# Mutating a nanobody against Replication factor A protein 3

The target was Replication factor A protein 3 from Euplotes crassus, possibly a single domain of it. Its site combined a helix bearing aromatic and methionine side chains, strands bearing charged residues, and loops near both ends of the chain.

Target sequence: MSEEASRELFTPVLKEHLNDFSSSNVIFVGKVKSNDGRTLTLTDSNEDEVSITDFNGDSNITGFVEIRGVSSSDSSIEFKDITQYNSDFNLNQYEDMLKYGHKMNKDCLLP

Starting nanobody (VHH): QVQLQESGGGLVQPGGSLRLSCAASGTDLSSSLMGWYRQAPGKERELVASILSPDYIYYAESVEGRFTISRDNVKNTLYLQMNSLKPEDTAMYYCRDLSRNSWGQGTQVTVSS

Predicted complex (target, then binder):
């Protein structure tokens, strides 16, 4: 009973969905552009930027990463967790899968 | 609580096949973005395959054409059929419910001559 209340649910999103999920838990995957120690900047496949605020992970992070956090604007996410992906990750194909999922059946991607 | 249990790993020769299974409880696989990940010692975790529906599937380039992800909604089980296995496929394989960040314990796949 209390276990259900404590379990956070995260929705995979593209940058274009961030504003629709404001204050909600999201998963964003992108390529690391820069890290100034407090803000991790990622790009999507269109090279548009998403800022990960309150970042406290490894300062040497590069490549493709999966970010879990709280959407805070149309281009920013408050950091909660990070998972590193390998260099062979196909961001375009992953984004295409999510784009279609959000368009055709949002209930499969939403709690 | 979501619980994921992988099985089907083992030792196999190059060119061989294995089928991994992931039995799920506490979640309905048909309503979740599910995936298989792998990690070899000293390497970064790799998304191998994920499935939103039978028509919307991701495969890593290194496995496309050789691996097939599927699910059985009656058994609430996710599968990874692995054909034409190579030594480079050696890793611990994990099932994951992406939305809930739930991971299985992993099943070891070792491809060696």
């Amino acid at each position: 009973m209390s276990e259900e209340a404590s379990r956070e649910l995260f929705t995979p999103v593209l940058k274009e969905h961030l504003n629709d999920f404001s204050s909600s838990n999201v998963i964003f995957v992108g390529k690391v552009k820069s890290n100034d120690g407090r803000t991790l900047t990622l790009t999507d496949s269109n090279e548009d930027e998403v800022s990960i605020t309150d970042f406290n992970g490894d300062s040497n992070i590069t490549g493709f990463v999966e970010i879990r956090g709280v959407s805070s604007s149309d281009s920013s996410i408050e950091f909660k967790d990070i998972t590193q992906y390998n260099s062979d990750f196909n961001l375009n194909q992953y984004e295409d899968m999510l784009k279609y999922g959000h368009k055709m059946n949002k209930d499969c991607l939403l709690p | 609580q979501v619980q994921l249990q992988e099985s089907g790993g083992g030792l196999v020769q190059p060119g061989g096949s294995l089928r991994l299974s992931c039995a799920a409880s506490g979640t309905d696989l048909s309503s979740s973005l599910m995936g298989w990940y792998r990690q070899a010692p000293g390497k970064e975790r790799e998304l191998v395959a994920s499935i939103l529906s039978p028509d919307y599937i991701y495969y890593a380039e290194s496995v496309e054409g050789r691996f097939t992800i599927s699910r059985d909604n009656v058994k609430n089980t996710l599968y990874l059929q692995m054909n034409s296995l190579k030594p480079e496929d050696t890793a611990m394989y994990y099932c994951r419910d992406l939305s809930r960040n739930s991971w299985g314990q992993g099943t070891q796949v070792t491809v060696s001559s």

All structures and binding outcomes described here were computed, not measured. Numbering runs sequentially along each chain rather than following an antibody scheme. Target residues are always marked "target", and all others belong to the nanobody. Each trial was compared with the parent sequence, the best design up to that point.

Trial 1. L33→I changed a CDR1 leucine that rested against target P12 and M97. The variant was a poorer predicted binder and was dropped. Its binding position could not be modelled reliably, so no contacts were available to explain the result.

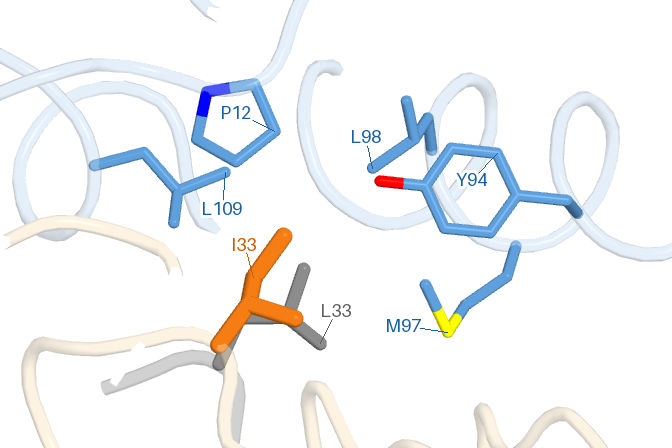
L33→I near target P12, Y94, M97 and L109, with the old side chain gray, the new one orange and target residues blue. These views use one predicted model apiece and draw its polar contacts as dashes; the text counts only contacts that most of the models share.

Trial 2. S50→L replaced a CDR2 serine that only grazed target M97. The calculation strongly favored the mutation, which entered the parent sequence. Leucine packed against target Y94 and M97, and nearby contacts shifted, with L47 reaching target F89 and L52 reaching target M97. The larger, nonpolar side chain probably filled space against the helix that serine had left open.

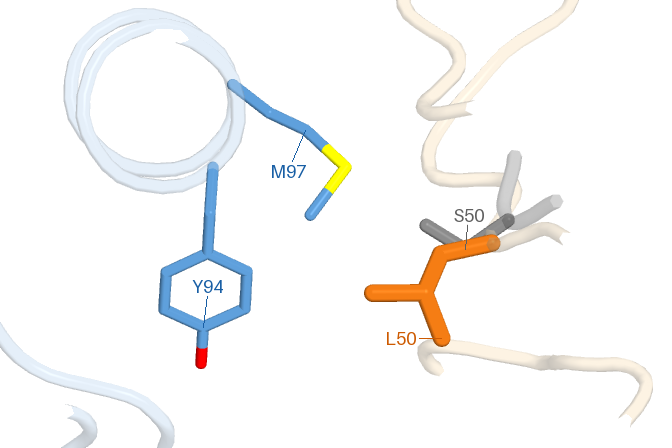
S50→L beside target Y94 and M97.

Trial 3. Y58→F removed the hydroxyl from a CDR2 tyrosine that lay against target F89, N90, Q93 and Y94 and hydrogen-bonded to the backbone of target N90. The variant was predicted to bind far more weakly, so tyrosine stayed. Phenylalanine kept the same packing partners but lost the hydrogen bond, suggesting that this bond was an important anchor.

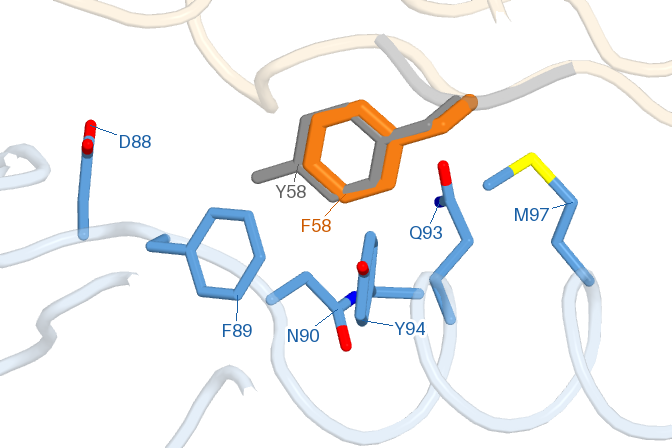
Y58→F among target F89, N90, Q93 and Y94.

Trial 4. S102→D placed an acid at a CDR3 position with no consistent target contact. This was expected to help and was carried forward. Aspartate formed a salt bridge with target R7, the likely source of the gain. Elsewhere, the L47 backbone gained a hydrogen bond to target N86, while E46 came near the similarly charged target D88.

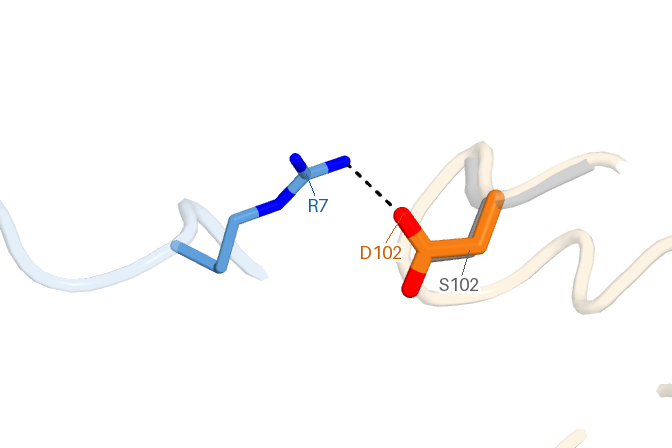
S102→D beside target R7.

Trial 5. R100→K exchanged one positive residue for another where CDR3 touched target L9. The calculation disfavored it, and the parent sequence stood. Lysine still touched target L9, so the contacts did not explain the difference.

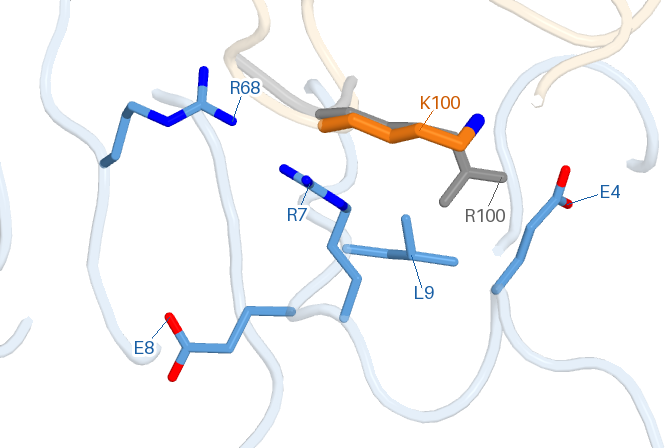
R100→K near target R7, E8 and L9.

Trial 6. R100→W + N101→D altered adjacent CDR3 residues that leaned on target L9 and R68, respectively. The result was a better predicted binder, and both mutations were kept. Tryptophan spread across target R7, E8 and L9, and T27 gained a hydrogen bond to target R7. Aspartate added a salt bridge with target R68, despite lying near the acidic target D81. Broader packing and better charge matching may both have contributed, but neither mutation was tested alone.

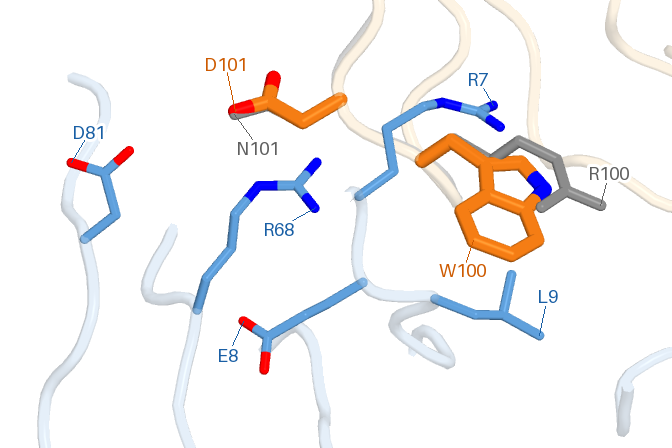
R100→W + N101→D with target R7, E8, L9, R68 and D81.

Trial 7. Y56→L replaced a CDR2 ring that contacted target Y100 and M104. Tighter binding was predicted, and leucine joined the parent sequence. It retained target Y100 and traded target M104 for target K106, which S53 now touched too. The smaller side chain may have let CDR2 settle closer to this target loop.

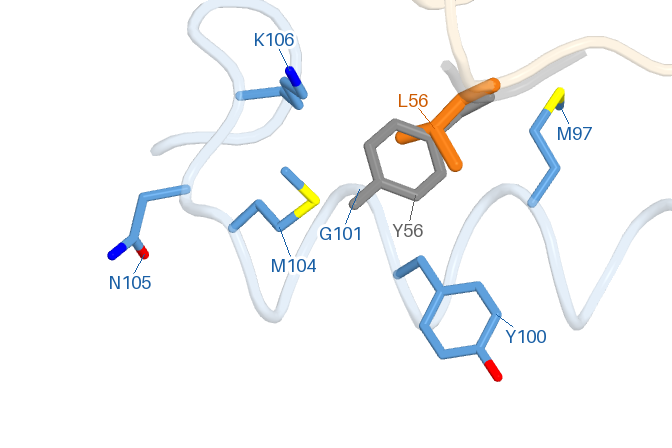
Y56→L near target Y100, M104 and K106.

Trial 8. I57→D put a charge on a CDR2 position that merely brushed target Q93 and M97. Predicted binding was about the same, and isoleucine was retained. Aspartate was equally peripheral, which may explain the tolerance, although the design lost its packing against target K106 and the L47 bond to target N86.

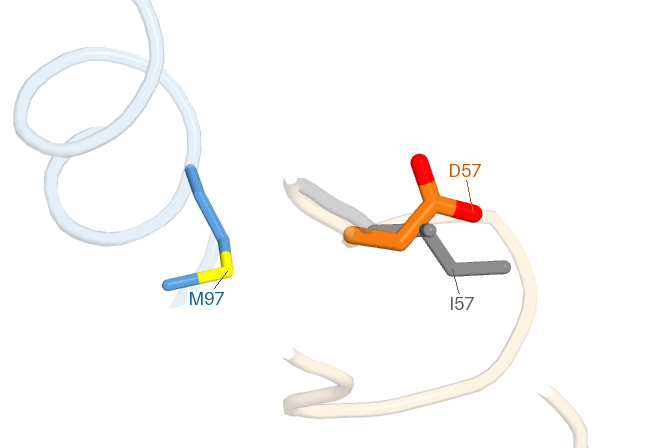
I57→D near target M97.

Trial 9. L56→Y + L98→R restored tyrosine where leucine touched target Y100 and K106, and changed a CDR3 leucine whose backbone hydrogen-bonded to target R68. The pair was strongly disfavored by the calculation and discarded. Tyrosine kept only target Y100. Arginine preserved the backbone bond, formed a salt bridge with target E66 and hydrogen-bonded to target Y94, but sat near the positive target R68. Undoing trial 7 probably accounted for some of the loss, and charge repulsion may have added to it.

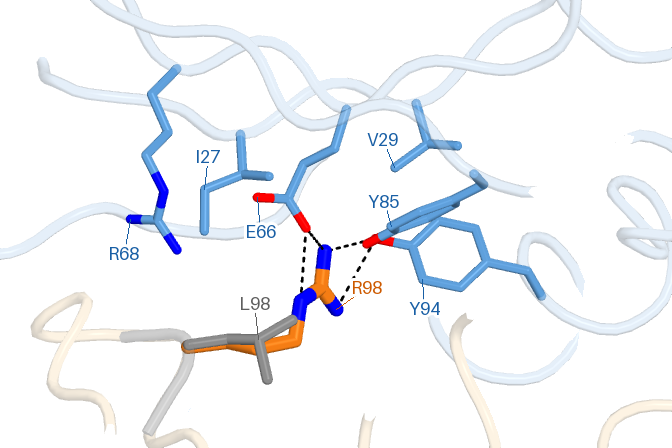
L98→R among target E66, R68 and Y94.

Trial 10. L52→P changed a CDR2 leucine nestled against target M97, C108 and L109. The mutation was expected to hurt and was not kept. Proline reached only target M97, and Y58 lost both its packing and its hydrogen bond with target N90. Proline's shorter reach and constrained backbone plausibly disturbed the loop beyond the mutated position.

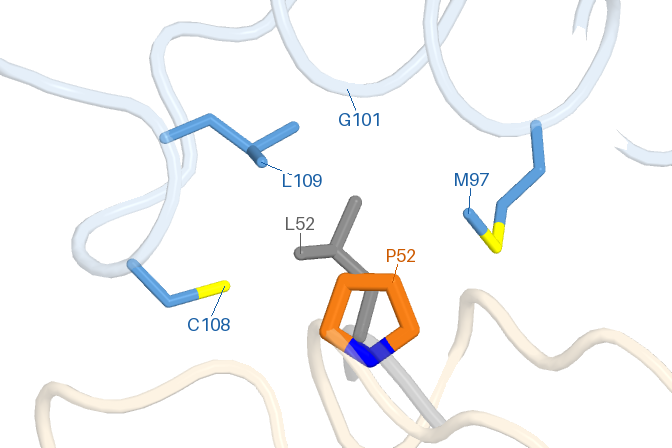
L52→P with target M97, C108 and L109.

Trial 11. L98→Y introduced a ring at the CDR3 position that bonded to target R68 through its backbone. Predicted binding weakened, leaving the parent sequence unchanged. Tyrosine kept that bond, touched target I27 and hydrogen-bonded to target Y85. However, framework Y37 lost its own bond to target Y85, and V2 and T27 lost contact with target R7. Making room for the ring may have cost more than it returned.

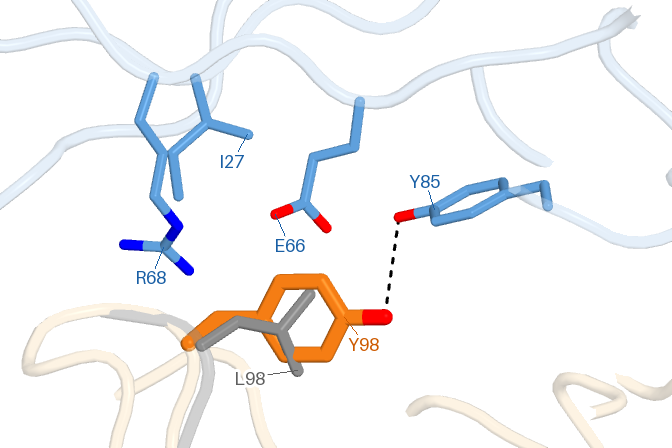
L98→Y among target I27, R68 and Y85.

Trial 12. L98→F replaced the same leucine, backbone-bonded to target R68, with a ring lacking the hydroxyl. It gave a poorer predicted binder and was set aside. Phenylalanine kept the bond and reached target I27, but T27 lost target R7, S53 lost target K106, and L52 shifted from target C108 to target K106. With both rings disfavored, bulk or shape seemed a likelier problem than the hydroxyl.

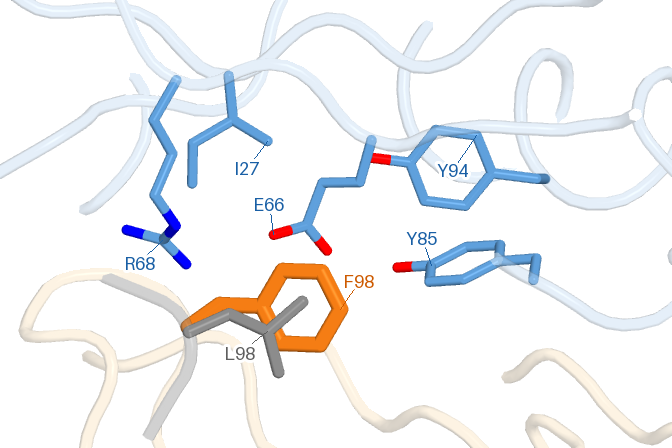
L98→F among target I27, R68, Y85 and Y94.

Trial 13. L33→K + Y58→F changed the CDR1 leucine on target P12 and the CDR2 tyrosine bonded to the backbone of target N90. The variant was a far poorer predicted binder, and neither mutation was adopted. Lysine touched target P12 and L109 and hydrogen-bonded to the backbones of target C108 and L110. Phenylalanine lost target N90, and hydrogen bonds to target R7, Y85 and N86 disappeared elsewhere. Given trial 3, Y58→F could have explained the loss by itself, leaving the lysine's effect uncertain.

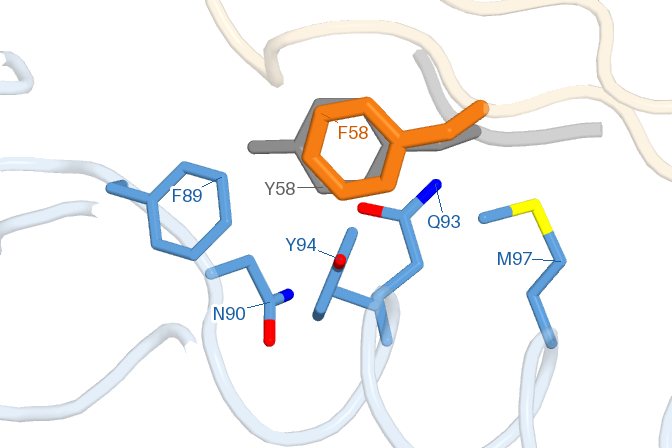
Y58→F with target F89, N90, Q93, Y94 and M97.

Trial 14. Y59→S shortened a CDR2 residue whose backbone hydrogen-bonded to target Q93. The calculation was essentially indifferent, so tyrosine remained. Serine made the same bond, as might be anticipated for a contact that does not use the side chain.

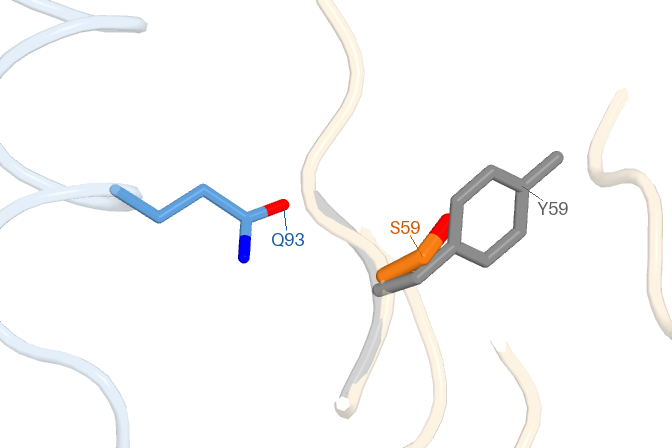
Y59→S beside target Q93.

Trial 15. Y58→H + R96→K altered the CDR2 tyrosine bonded to target N90 and a CDR3 arginine that formed a salt bridge with target E66 near target R68. Much weaker binding was predicted, and the pair was rejected. Histidine hydrogen-bonded to target Q93 instead of target N90 and no longer touched target Y94. Lysine lost the salt bridge while staying near the positive target R68. Either mutation could have been costly, and their effects were not separated.

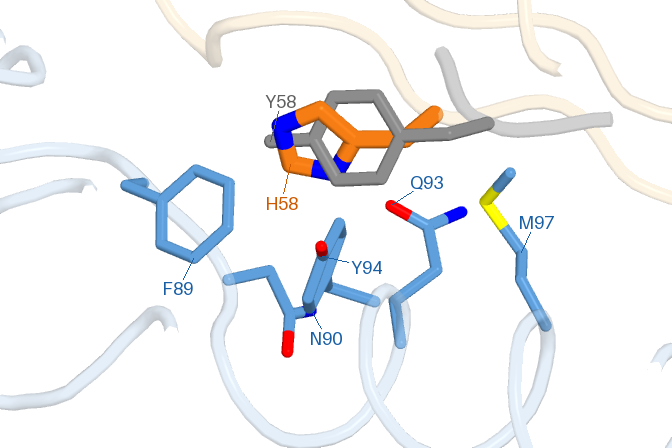
Y58→H among target F89, N90, Q93 and Y94.

Trial 16. Y59→L put an aliphatic side chain on the CDR2 residue backbone-bonded to target Q93. Predicted binding hardly changed, and the parent sequence was retained. The bond persisted, as it had with serine, suggesting that this side chain mattered little.

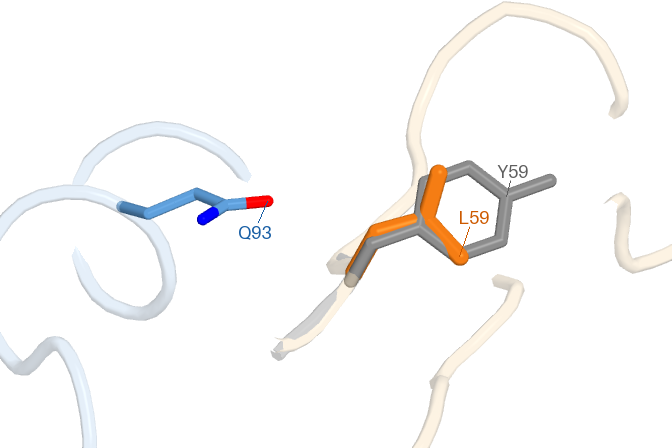
Y59→L beside target Q93.

The best design overall emerged from trial 7 and carried S50→L + Y56→L + R100→W + N101→D + S102→D. It was a far better predicted binder than the starting nanobody, and its interface was modelled with confidence.

Final sequence: QVQLQESGGGLVQPGGSLRLSCAASGTDLSSSLMGWYRQAPGKERELVALILSPDLIYYAESVEGRFTISRDNVKNTLYLQMNSLKPEDTAMYYCRDLSWDDWGQGTQVTVSS

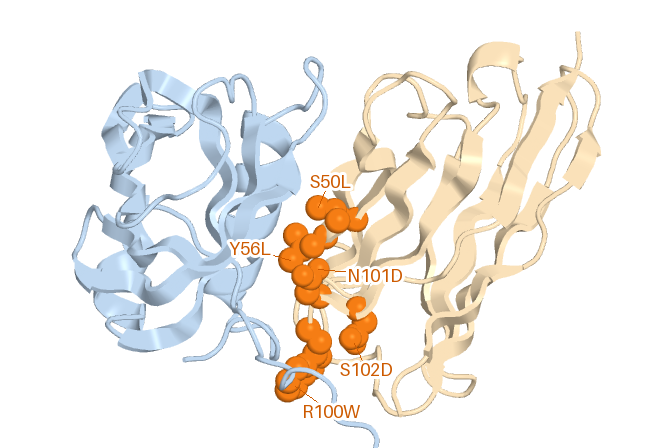
The final complex, with the target pale blue, the nanobody pale orange and side chains that differ from the start as orange spheres.

Against the target's helix and adjoining loops, the predictions favored a largely nonpolar CDR2: L50 on target Y94 and M97, L52 on target M97, C108 and L109, and L56 on target Y100 and K106. They strongly favored tyrosine at position 58, apparently for its bond to the backbone of target N90. In CDR3, they favored D102 opposite target R7 and, as a pair, W100 across target R7 to L9 with D101 opposite target R68. The best design also retained the R96 salt bridge to target E66 and the Y37 hydrogen bond to target Y85.

Positions 57 and 59 tolerated the substitutions tried. The calculations argued against losing the Y58 hydroxyl, and against isoleucine at 33, proline at 52, aromatic rings at 98 and lysine at 100. Lysine at 33 or 96, histidine at 58 and arginine at 98 appeared only in disfavored pairs, so the case against each was less direct.